# Reading a nanobody interface, swap by swap

The surface covered by this nanobody is a patch of β-strands and neighboring loops on a DUF3221 domain-containing protein from Fictibacillus. Leucine and isoleucine side chains lie there among acidic residues and lysines.

Target sequence: MRYALILITINMLLFGCSSTTFFEGELLENKKVHLIVDCSDEVNRGENNVKDLGYLCKVVVTVKTVFLNENSEKINSEQLQNGANLKIVLYGPSKISKNVESREVEAKEIHMLTD

Starting nanobody: QVQLVESGGGLVQAGDSLRLACAASGITDSIIPMGWFRQAPGKEREYIARIIWSSGSTYYADSVKGRYTISRDNAKNTAYLQMNSLKPEDTANYYCAALELRETGGRTVFDEYWGQGTQVTVSS

The predicted pose of the binder on its target:
């Protein structure tokens, strides 16, 4: 007698959905030891239902943080102007979420982006 | 404490325009975004628009894009919502909101404030 083994495979679509190693956003304030960046697009990634005014990230800057222009040339943090579009590169995968603690992050690299 | 006061609501006909104002008082630090939401009876609160105070950058929900304009008067700490080509579906209580960044004891704190709302009723 042959028993048919029915394997029910649960396909969990694990796209690393809420985690990221970088995000983009507008610089709102440069407080030197940290930046205030509008991270609403990352918090709402894959979502079309916005119920809050928006989301701000505290981007911690250290002596190890590298600042780059759009040509990947090193710059000083003072060259960042409010309103600039930035790419914030993180040290590892992070979930940037509606939870306020998730929106305090340390930057490995900060890149100025072109419009 | 920050207080937000909406004004400019009322009863209008379809096709009319209205201008809402949201005046902020009691600000101790900077307000970064100010914006508008609406809520019709029995429905969830709907995002409408926001403006970034420092840059003037504006953002709109798709449902109102092209019909509504958000603007600001920094000297008065006031945001405005110009609503054109109003439809009965725009009938709702309209709320102003603001996000204030504060620094206390070396900490960065984000406080969210809401007004009490102003009613807009659009009849056909």
């Amino acid at each position: 007698m042959r028993y048919a083994l029915i394997l029910i495979t649960i396909n969990m679509l694990l796209f690393g959905c809420s985690s990221t190693t970088f995000f983009e956003g507008e610089l709102l304030e440069n407080k030197k030891v940290h930046l205030i960046v509008d991270c609403s697009d990352e918090v709402n990634r894959g979502e079309n239902n916005v119920k809050d005014l928006g989301y701000l990230c505290k981007v911690v800057v250290t002596v190890k943080t590298v600042f780059l222009n759009e040509n990947s040339e090193k710059i000083n943090s003072e060259q960042l102007q409010n309103g600039a579009n930035l790419k914030i590169v993180l040290y590892g995968p992070s979930k940037i979420s509606k939870n306020v603690e998730s929106r305090e992050v340390e930057a490995k690299e900060i890149h100025m982006l072109t419009d | 404490q920050v207080q937000l006061v909406e004004s400019g609501g009322g009863l209008v006909q379809a096709g009319d325009s209205l201008r809402l104002a949201c005046a902020a008082s009691g600000i101790t630090d900077s307000i970064i975004p100010m914006g508008w939401f609406r809520q019709a009876p029995g429905k969830e609160r709907e995002y409408i628009a926001r403006i970034i105070w420092s840059s003037g950058s504006t953002y709109y929900a798709d449902s109102v894009k092209g019909r509504y304009t958000i603007s600001r008067d920094n000297a008065k700490n006031t945001a405005y919502l110009q609503m054109n080509s109003l439809k009965p579906e725009d009938t709702a209580n309209y709320y102003c909101a603001a996000l204030e960044l504060r620094e206390t004891g070396g900490r960065t704190v984000f406080d969210e404030y809401w007004g009490q709302g102003t009613q807009v009723t659009v009849s056909s």

The binding effects described here are model predictions, as are the structures, and experiments might show something different. Numbering runs sequentially along each chain, not by an antibody scheme. Every swap is in the binder, and each mutant is compared with the baseline, the best design so far.

## Arg50Ser and Leu99Val

Arg50 in CDR2 forms a salt bridge with target Asp38 and rests against target Leu53, while Leu99 in CDR3 meets target Leu56. What happens when both shrink, to serine and valine?

The calculation strongly disfavors the mutant and finds no reliable binding pose. Losing the salt bridge is a plausible cause, though either swap could contribute.

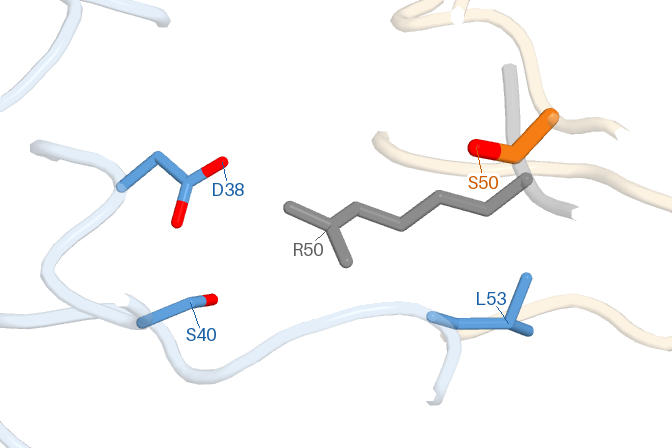
Arg50Ser near target Asp38, Ser40 and Leu53, with the old side chain gray, the new one orange and target residues blue. Throughout, dashed lines are the polar contacts of just the one model drawn; some don't hold up in repeat predictions, and the text doesn't count them.

## Ser30Lys and Leu101Tyr

Ser30 in CDR1 only grazes target Glu29, and Leu101 in CDR3 lies against target Ile36. How do lysine and tyrosine compare?

They are predicted to strengthen binding, and both enter the baseline. Lys30 forms a salt bridge with target Glu29. Tyr101 keeps the contact with target Ile36, adds target Lys31 and hydrogen-bonds to target His34. Longer reach to polar partners may help at either position.

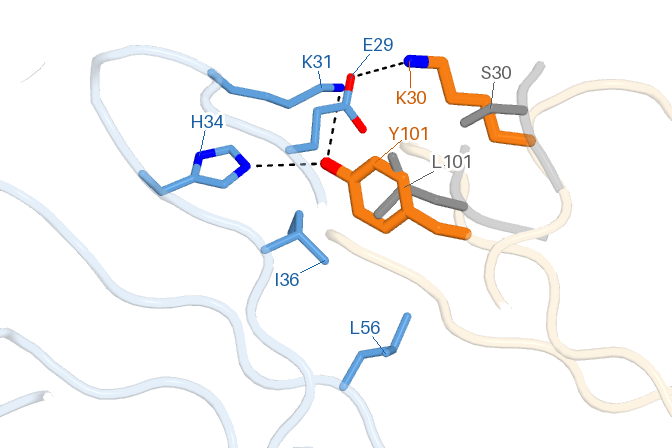
Leu101Tyr and Ser30Lys with target Glu29, Lys31, His34 and Ile36.

## Gly106Tyr

Gly106 in CDR3 has only a faint contact with target Lys58. Does a tyrosine ring change matters?

The prediction hardly moves, so glycine stays. The ring engages the target no more closely, which may explain the indifference, although binder Arg45 loses a salt bridge to target Asp52.

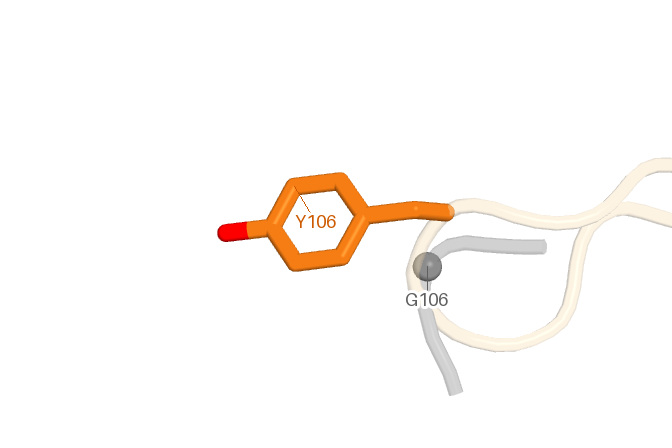
Gly106Tyr, with no target residue near enough to draw.

## Ser55Lys and Leu99Phe

Ser55 in CDR2 hydrogen-bonds to target Glu26, and Leu99 touches target Leu56. What do lysine and phenylalanine do in their places?

This mutant is inferior by the score and is set aside. Its placement on the target is uncertain, so contacts cannot explain the result, though either larger side chain might crowd its site.

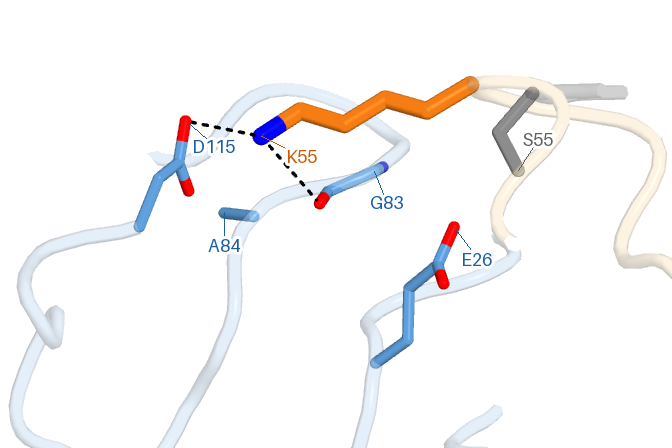
Ser55Lys near target Glu26, Gly83, Ala84 and Asp115.

## Ala98Pro

Ala98, at the start of CDR3, scarcely reaches target Leu53. Does proline matter at such a position?

It brings a large predicted loss, and alanine is retained. No dependable pose emerges. Because proline restricts the backbone and removes an amide hydrogen, it may distort the base of the loop.

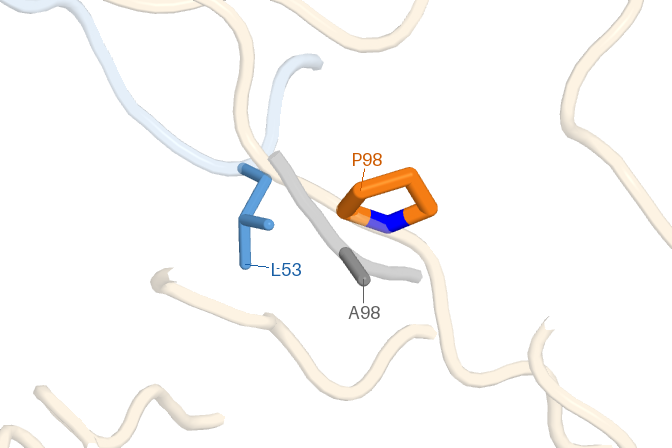
Ala98Pro near target Leu53, with the mutant laid onto the earlier design's pose.

## Arg50Met and Leu99His

Arg50 pairs with target Asp38 and touches target Leu53, while Leu99 contacts target Leu56. How do methionine and histidine fare here?

The pair is predicted to weaken binding greatly and is dropped, with no convincing pose to inspect. Methionine offers length without charge, and histidine puts a polar ring beside a leucine, so either could be responsible.

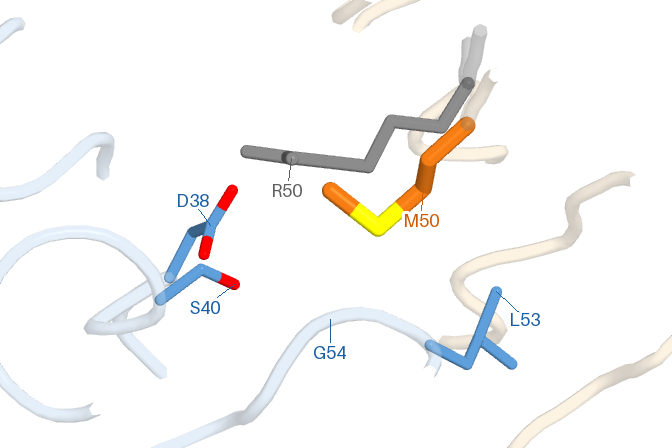
Arg50Met with target Asp38, Ser40, Leu53 and Gly54.

## Gly35Ser and Arg50Leu

Gly35 in CDR1 just brushes target Leu53, which Arg50 also contacts while pairing with target Asp38. What follows from serine at 35 and leucine at 50?

The mutant is far inferior by the score, leaving the baseline unchanged. It cannot be placed reliably. Leucine's inability to form the salt bridge may matter, though the serine's effect is not separated out.

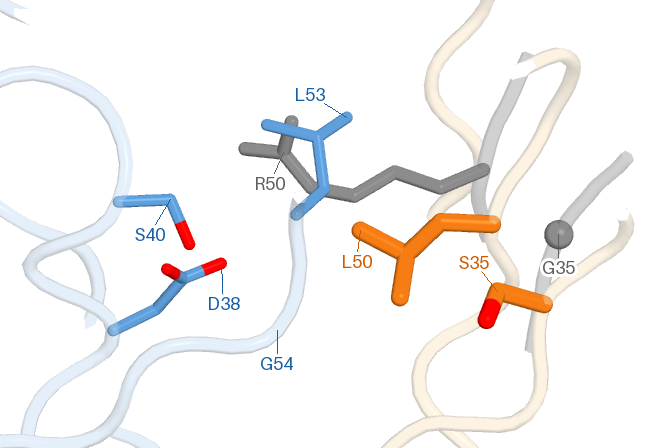
Arg50Leu and Gly35Ser with target Asp38, Ser40, Leu53 and Gly54.

## Thr108Met

Thr108 in CDR3 hydrogen-bonds to target Lys58. What comes of trading its hydroxyl for methionine's longer, nonpolar chain?

The calculation favors the trade, and Met108 joins the baseline. It settles against target Cys57, Lys58 and Val100, while the backbone of binder Gly106 takes up a hydrogen bond to that lysine. These contacts apparently outweigh the packing lost by binder Ile32, Leu99 and Tyr101 against target Leu28, Leu56 and Lys31, respectively.

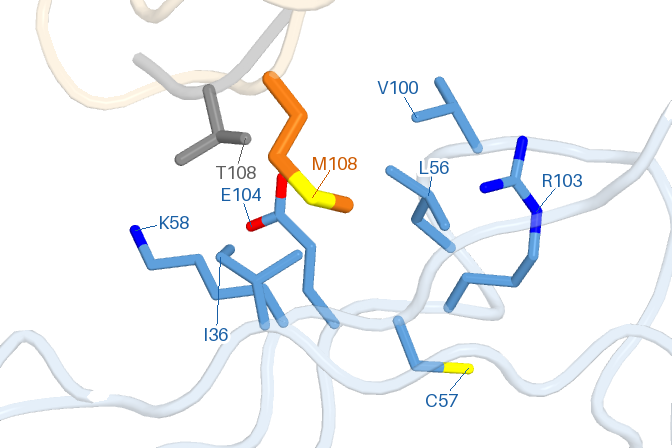
Thr108Met among target Leu56, Cys57, Lys58, Val100 and Arg103.

## Arg50Phe and Ser55Thr

Arg50 engages target Asp38 and Leu53, and Ser55 bonds to target Glu26. How does CDR2 respond to phenylalanine and threonine?

A large predicted loss follows, with no trustworthy pose, and neither swap is kept. Threonine preserves a hydroxyl whereas phenylalanine removes a charge, making position 50 the likelier, though unproven, cause.

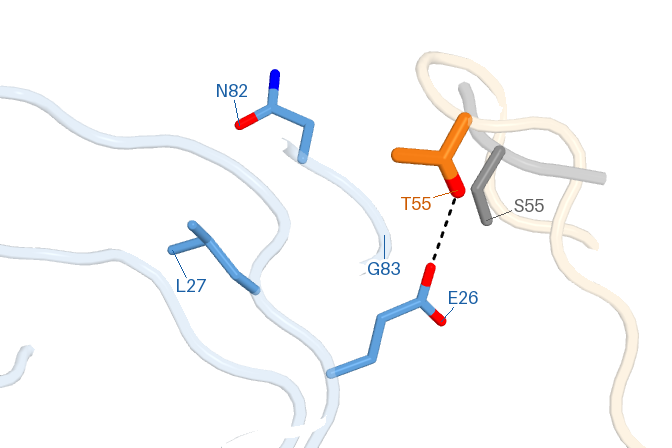
Ser55Thr near target Glu26, Leu27, Asn82 and Gly83.

## Met34Arg

Met34 in CDR1 makes only marginal contact with target Leu53. What does a positive charge do here?

The mutant is about level with the baseline, which keeps methionine. Arginine is just as marginal a contact, suggesting that this side chain contributes little to the interface.

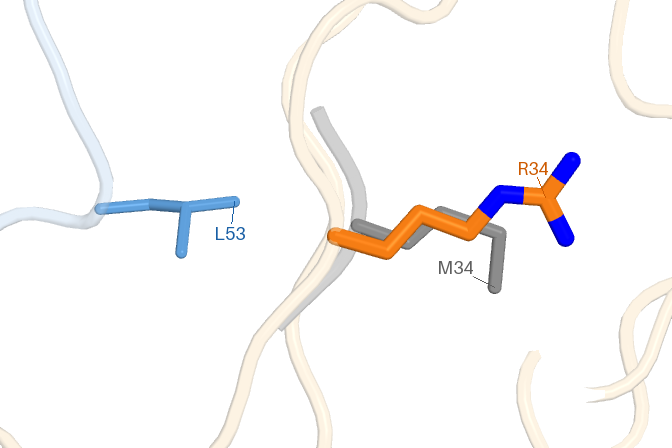
Met34Arg with target Leu53.

## Glu103Arg

Binder Glu103 in CDR3 forms a salt bridge with target Lys31 and a hydrogen bond with target His34. What if its charge is reversed?

Binding is predicted to weaken sharply, so glutamate remains. The arginine sits close to target Lys31, probably turning an attraction into a repulsion.

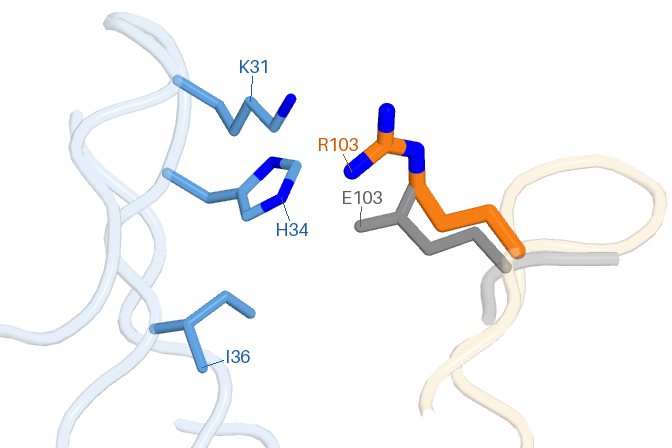
Glu103Arg with target Lys31, His34 and Ile36.

## Gly35Tyr and Glu103Leu

Gly35 lies at the fringe of target Leu53, while Glu103 engages target Lys31 and His34. How do tyrosine at 35 and leucine at 103 balance out?

The calculation disfavors the combination, and it is discarded. Tyr35 contacts target Leu53 and Gly54, hydrogen-bonding to the latter's backbone, but Leu103 makes little contact. Among other shifts, target Glu26 exchanges its bond with binder Ser55 for a salt bridge with binder Arg50. The missing glutamate, the rearrangement or both may be to blame.

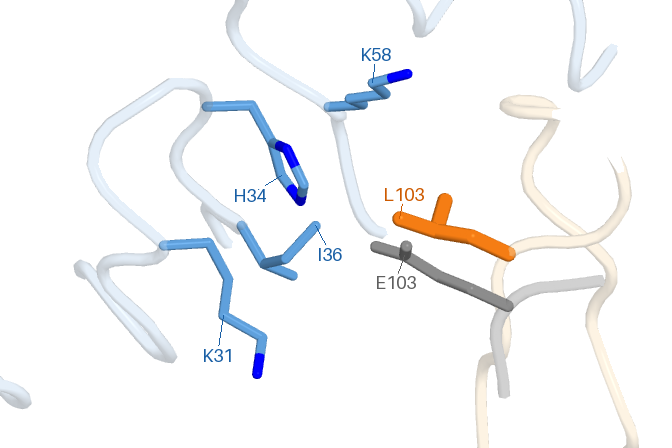
Glu103Leu with target Lys31, His34, Ile36 and Lys58.

## Tyr101Leu and Phe110Pro

In the current CDR3, Tyr101 covers target Ile36 and Leu56, and Phe110 meets target Leu56 and Val100. What happens when these rings give way to leucine and proline?

Predicted binding is essentially unchanged, and the baseline stands. Leu101 keeps both of tyrosine's partners, while Pro110 only skims the target. Binder Leu99 and Met108 gain contact with target Leu56, perhaps compensating.

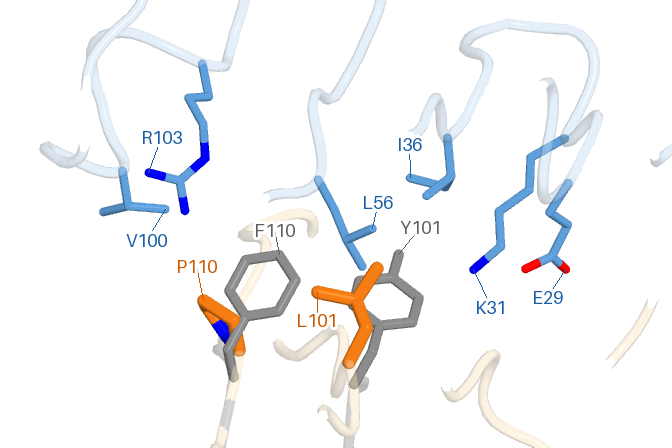
Tyr101Leu and Phe110Pro with target Ile36, Leu56, Val100 and Arg103.

## Tyr101Ser

Tyr101 still rests on target Ile36 and Leu56. How does serine, a much smaller hydroxyl-bearing residue, compare?

It is inferior by the score and is not adopted. Ser101 has no lasting target contact, and binder Phe110 leaves target Val100, although binder Leu99 regains target Leu56. Together with the leucine mutant, this suggests that position 101 needs nonpolar bulk.

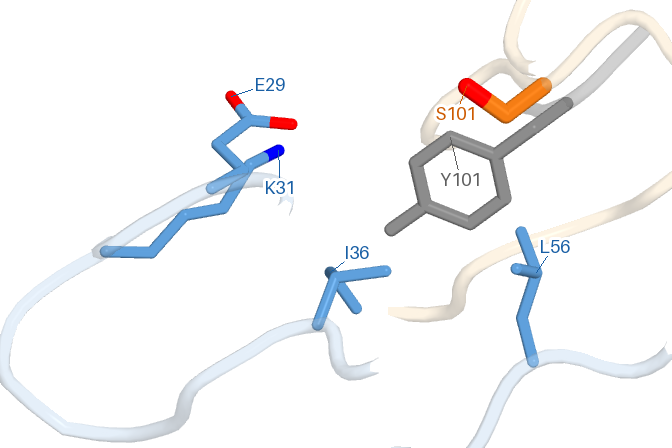
Tyr101Ser with target Glu29, Lys31, Ile36 and Leu56.

## Ser57Pro

Ser57 in CDR2 hydrogen-bonds to target Glu26. What is the effect of proline here?

The result is a predicted loss, so serine stays. Pro57 makes no stable contact, and binder Tyr59 also releases target Glu26. Farther away, binder Glu103 loses its salt bridge and binder Gly106 its hydrogen bond, hinting that the whole nanobody shifts.

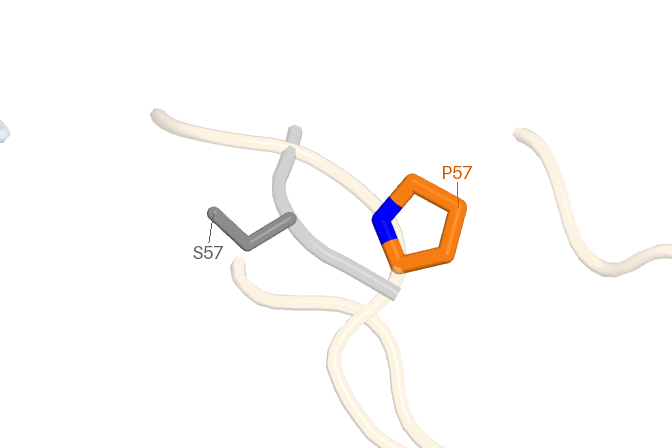
Ser57Pro, with the old binder laid onto the new pose and no target residue near enough to draw.

## Pro33Phe

Pro33 in CDR1 sits against target Leu53. What does the larger, aromatic phenylalanine do in that space?

It is strongly favored by the calculation and becomes part of the baseline. Phe33 spans target Asp38, Leu53, Gly54 and Leu56. The ring probably fills room that proline left open, enough to outweigh binder Tyr59 losing its bond to target Glu26 and binder Phe110 leaving target Val100.

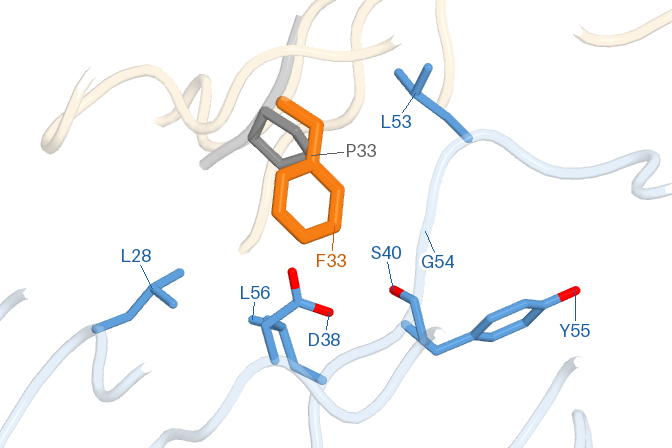
Pro33Phe among target Leu28, Asp38, Leu53, Gly54 and Leu56.

## Arg50Trp and Ile52Phe

Arg50 retains its contacts with target Asp38 and Leu53, and its CDR2 neighbor Ile52 touches target Glu26, Leu28 and Asp38. How do tryptophan and phenylalanine fare at these sites?

They are strongly disfavored by the calculation and are left behind. With no credible pose, the reason is tentative: the salt bridge is gone, and the added rings may crowd the interface.

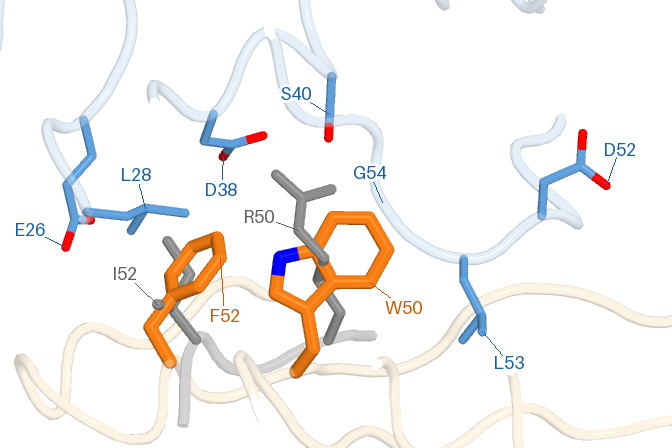
Arg50Trp and Ile52Phe with target Glu26, Leu28, Asp38 and Leu53.

## Ser55Gly and Ser57Asp

Both CDR2 serines hydrogen-bond to target Glu26. What changes with glycine at 55 and aspartate at 57?

The swaps are predicted to weaken binding, and the serines are kept. Gly55 has no persistent contact, and Asp57 puts a negative charge beside target Glu26. Binder Tyr59 recovers its bond to that glutamate, which seems too little to offset the lost hydroxyls and likely repulsion.

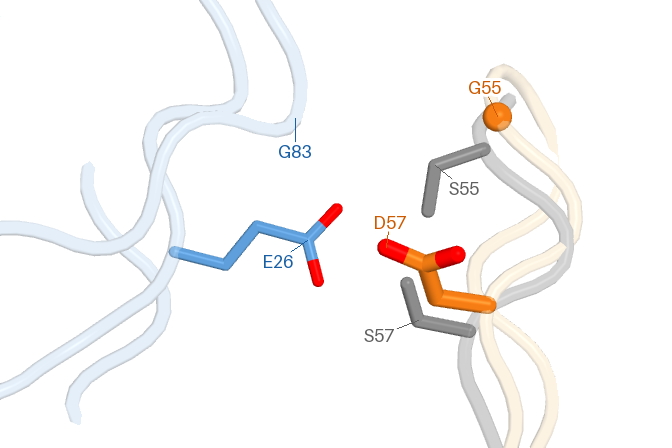
Ser57Asp and Ser55Gly with target Glu26 and Gly83.

## What this target wants from a binder

The best design carries Ser30Lys, Pro33Phe, Leu101Tyr and Thr108Met. It is far superior to the start by the score, and its interface is predicted with confidence.

Final sequence: QVQLVESGGGLVQAGDSLRLACAASGITDKIIFMGWFRQAPGKEREYIARIIWSSGSTYYADSVKGRYTISRDNAKNTAYLQMNSLKPEDTANYYCAALEYRETGGRMVFDEYWGQGTQVTVSS

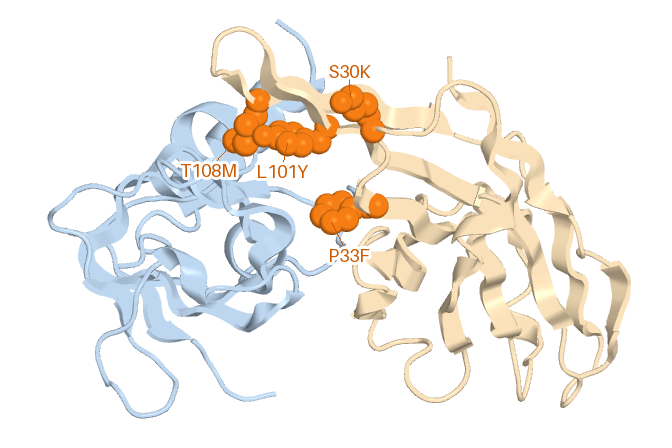
The whole final complex, with the target pale blue, the binder pale orange and side chains that differ from the start as orange spheres.

The predictions favor broad nonpolar coverage around target Leu56. That means an aromatic ring at binder position 33 that also reaches target Leu53, a bulky residue such as tyrosine or leucine at 101 over target Ile36, and methionine at 108 reaching toward target Cys57 and Val100. Lysine at 30 may help, but it is never tested alone and its salt bridge is absent from the final interface.

Around this packing, the predictions favor matched polar partners: glutamate at binder position 103 for target Lys31 and His34, small hydrogen-bond donors at 55 and 57 for target Glu26, and arginine at 50 for target Asp38. Every mutant lacking that arginine shows a large predicted loss, although each also carries a second swap.

The calculations argue against like charges beside target Lys31 or Glu26, a small polar residue at binder position 101, and proline at 57 or 98. The swaps tried at binder positions 34 and 106, whose side chains hardly meet the target, make little predicted difference.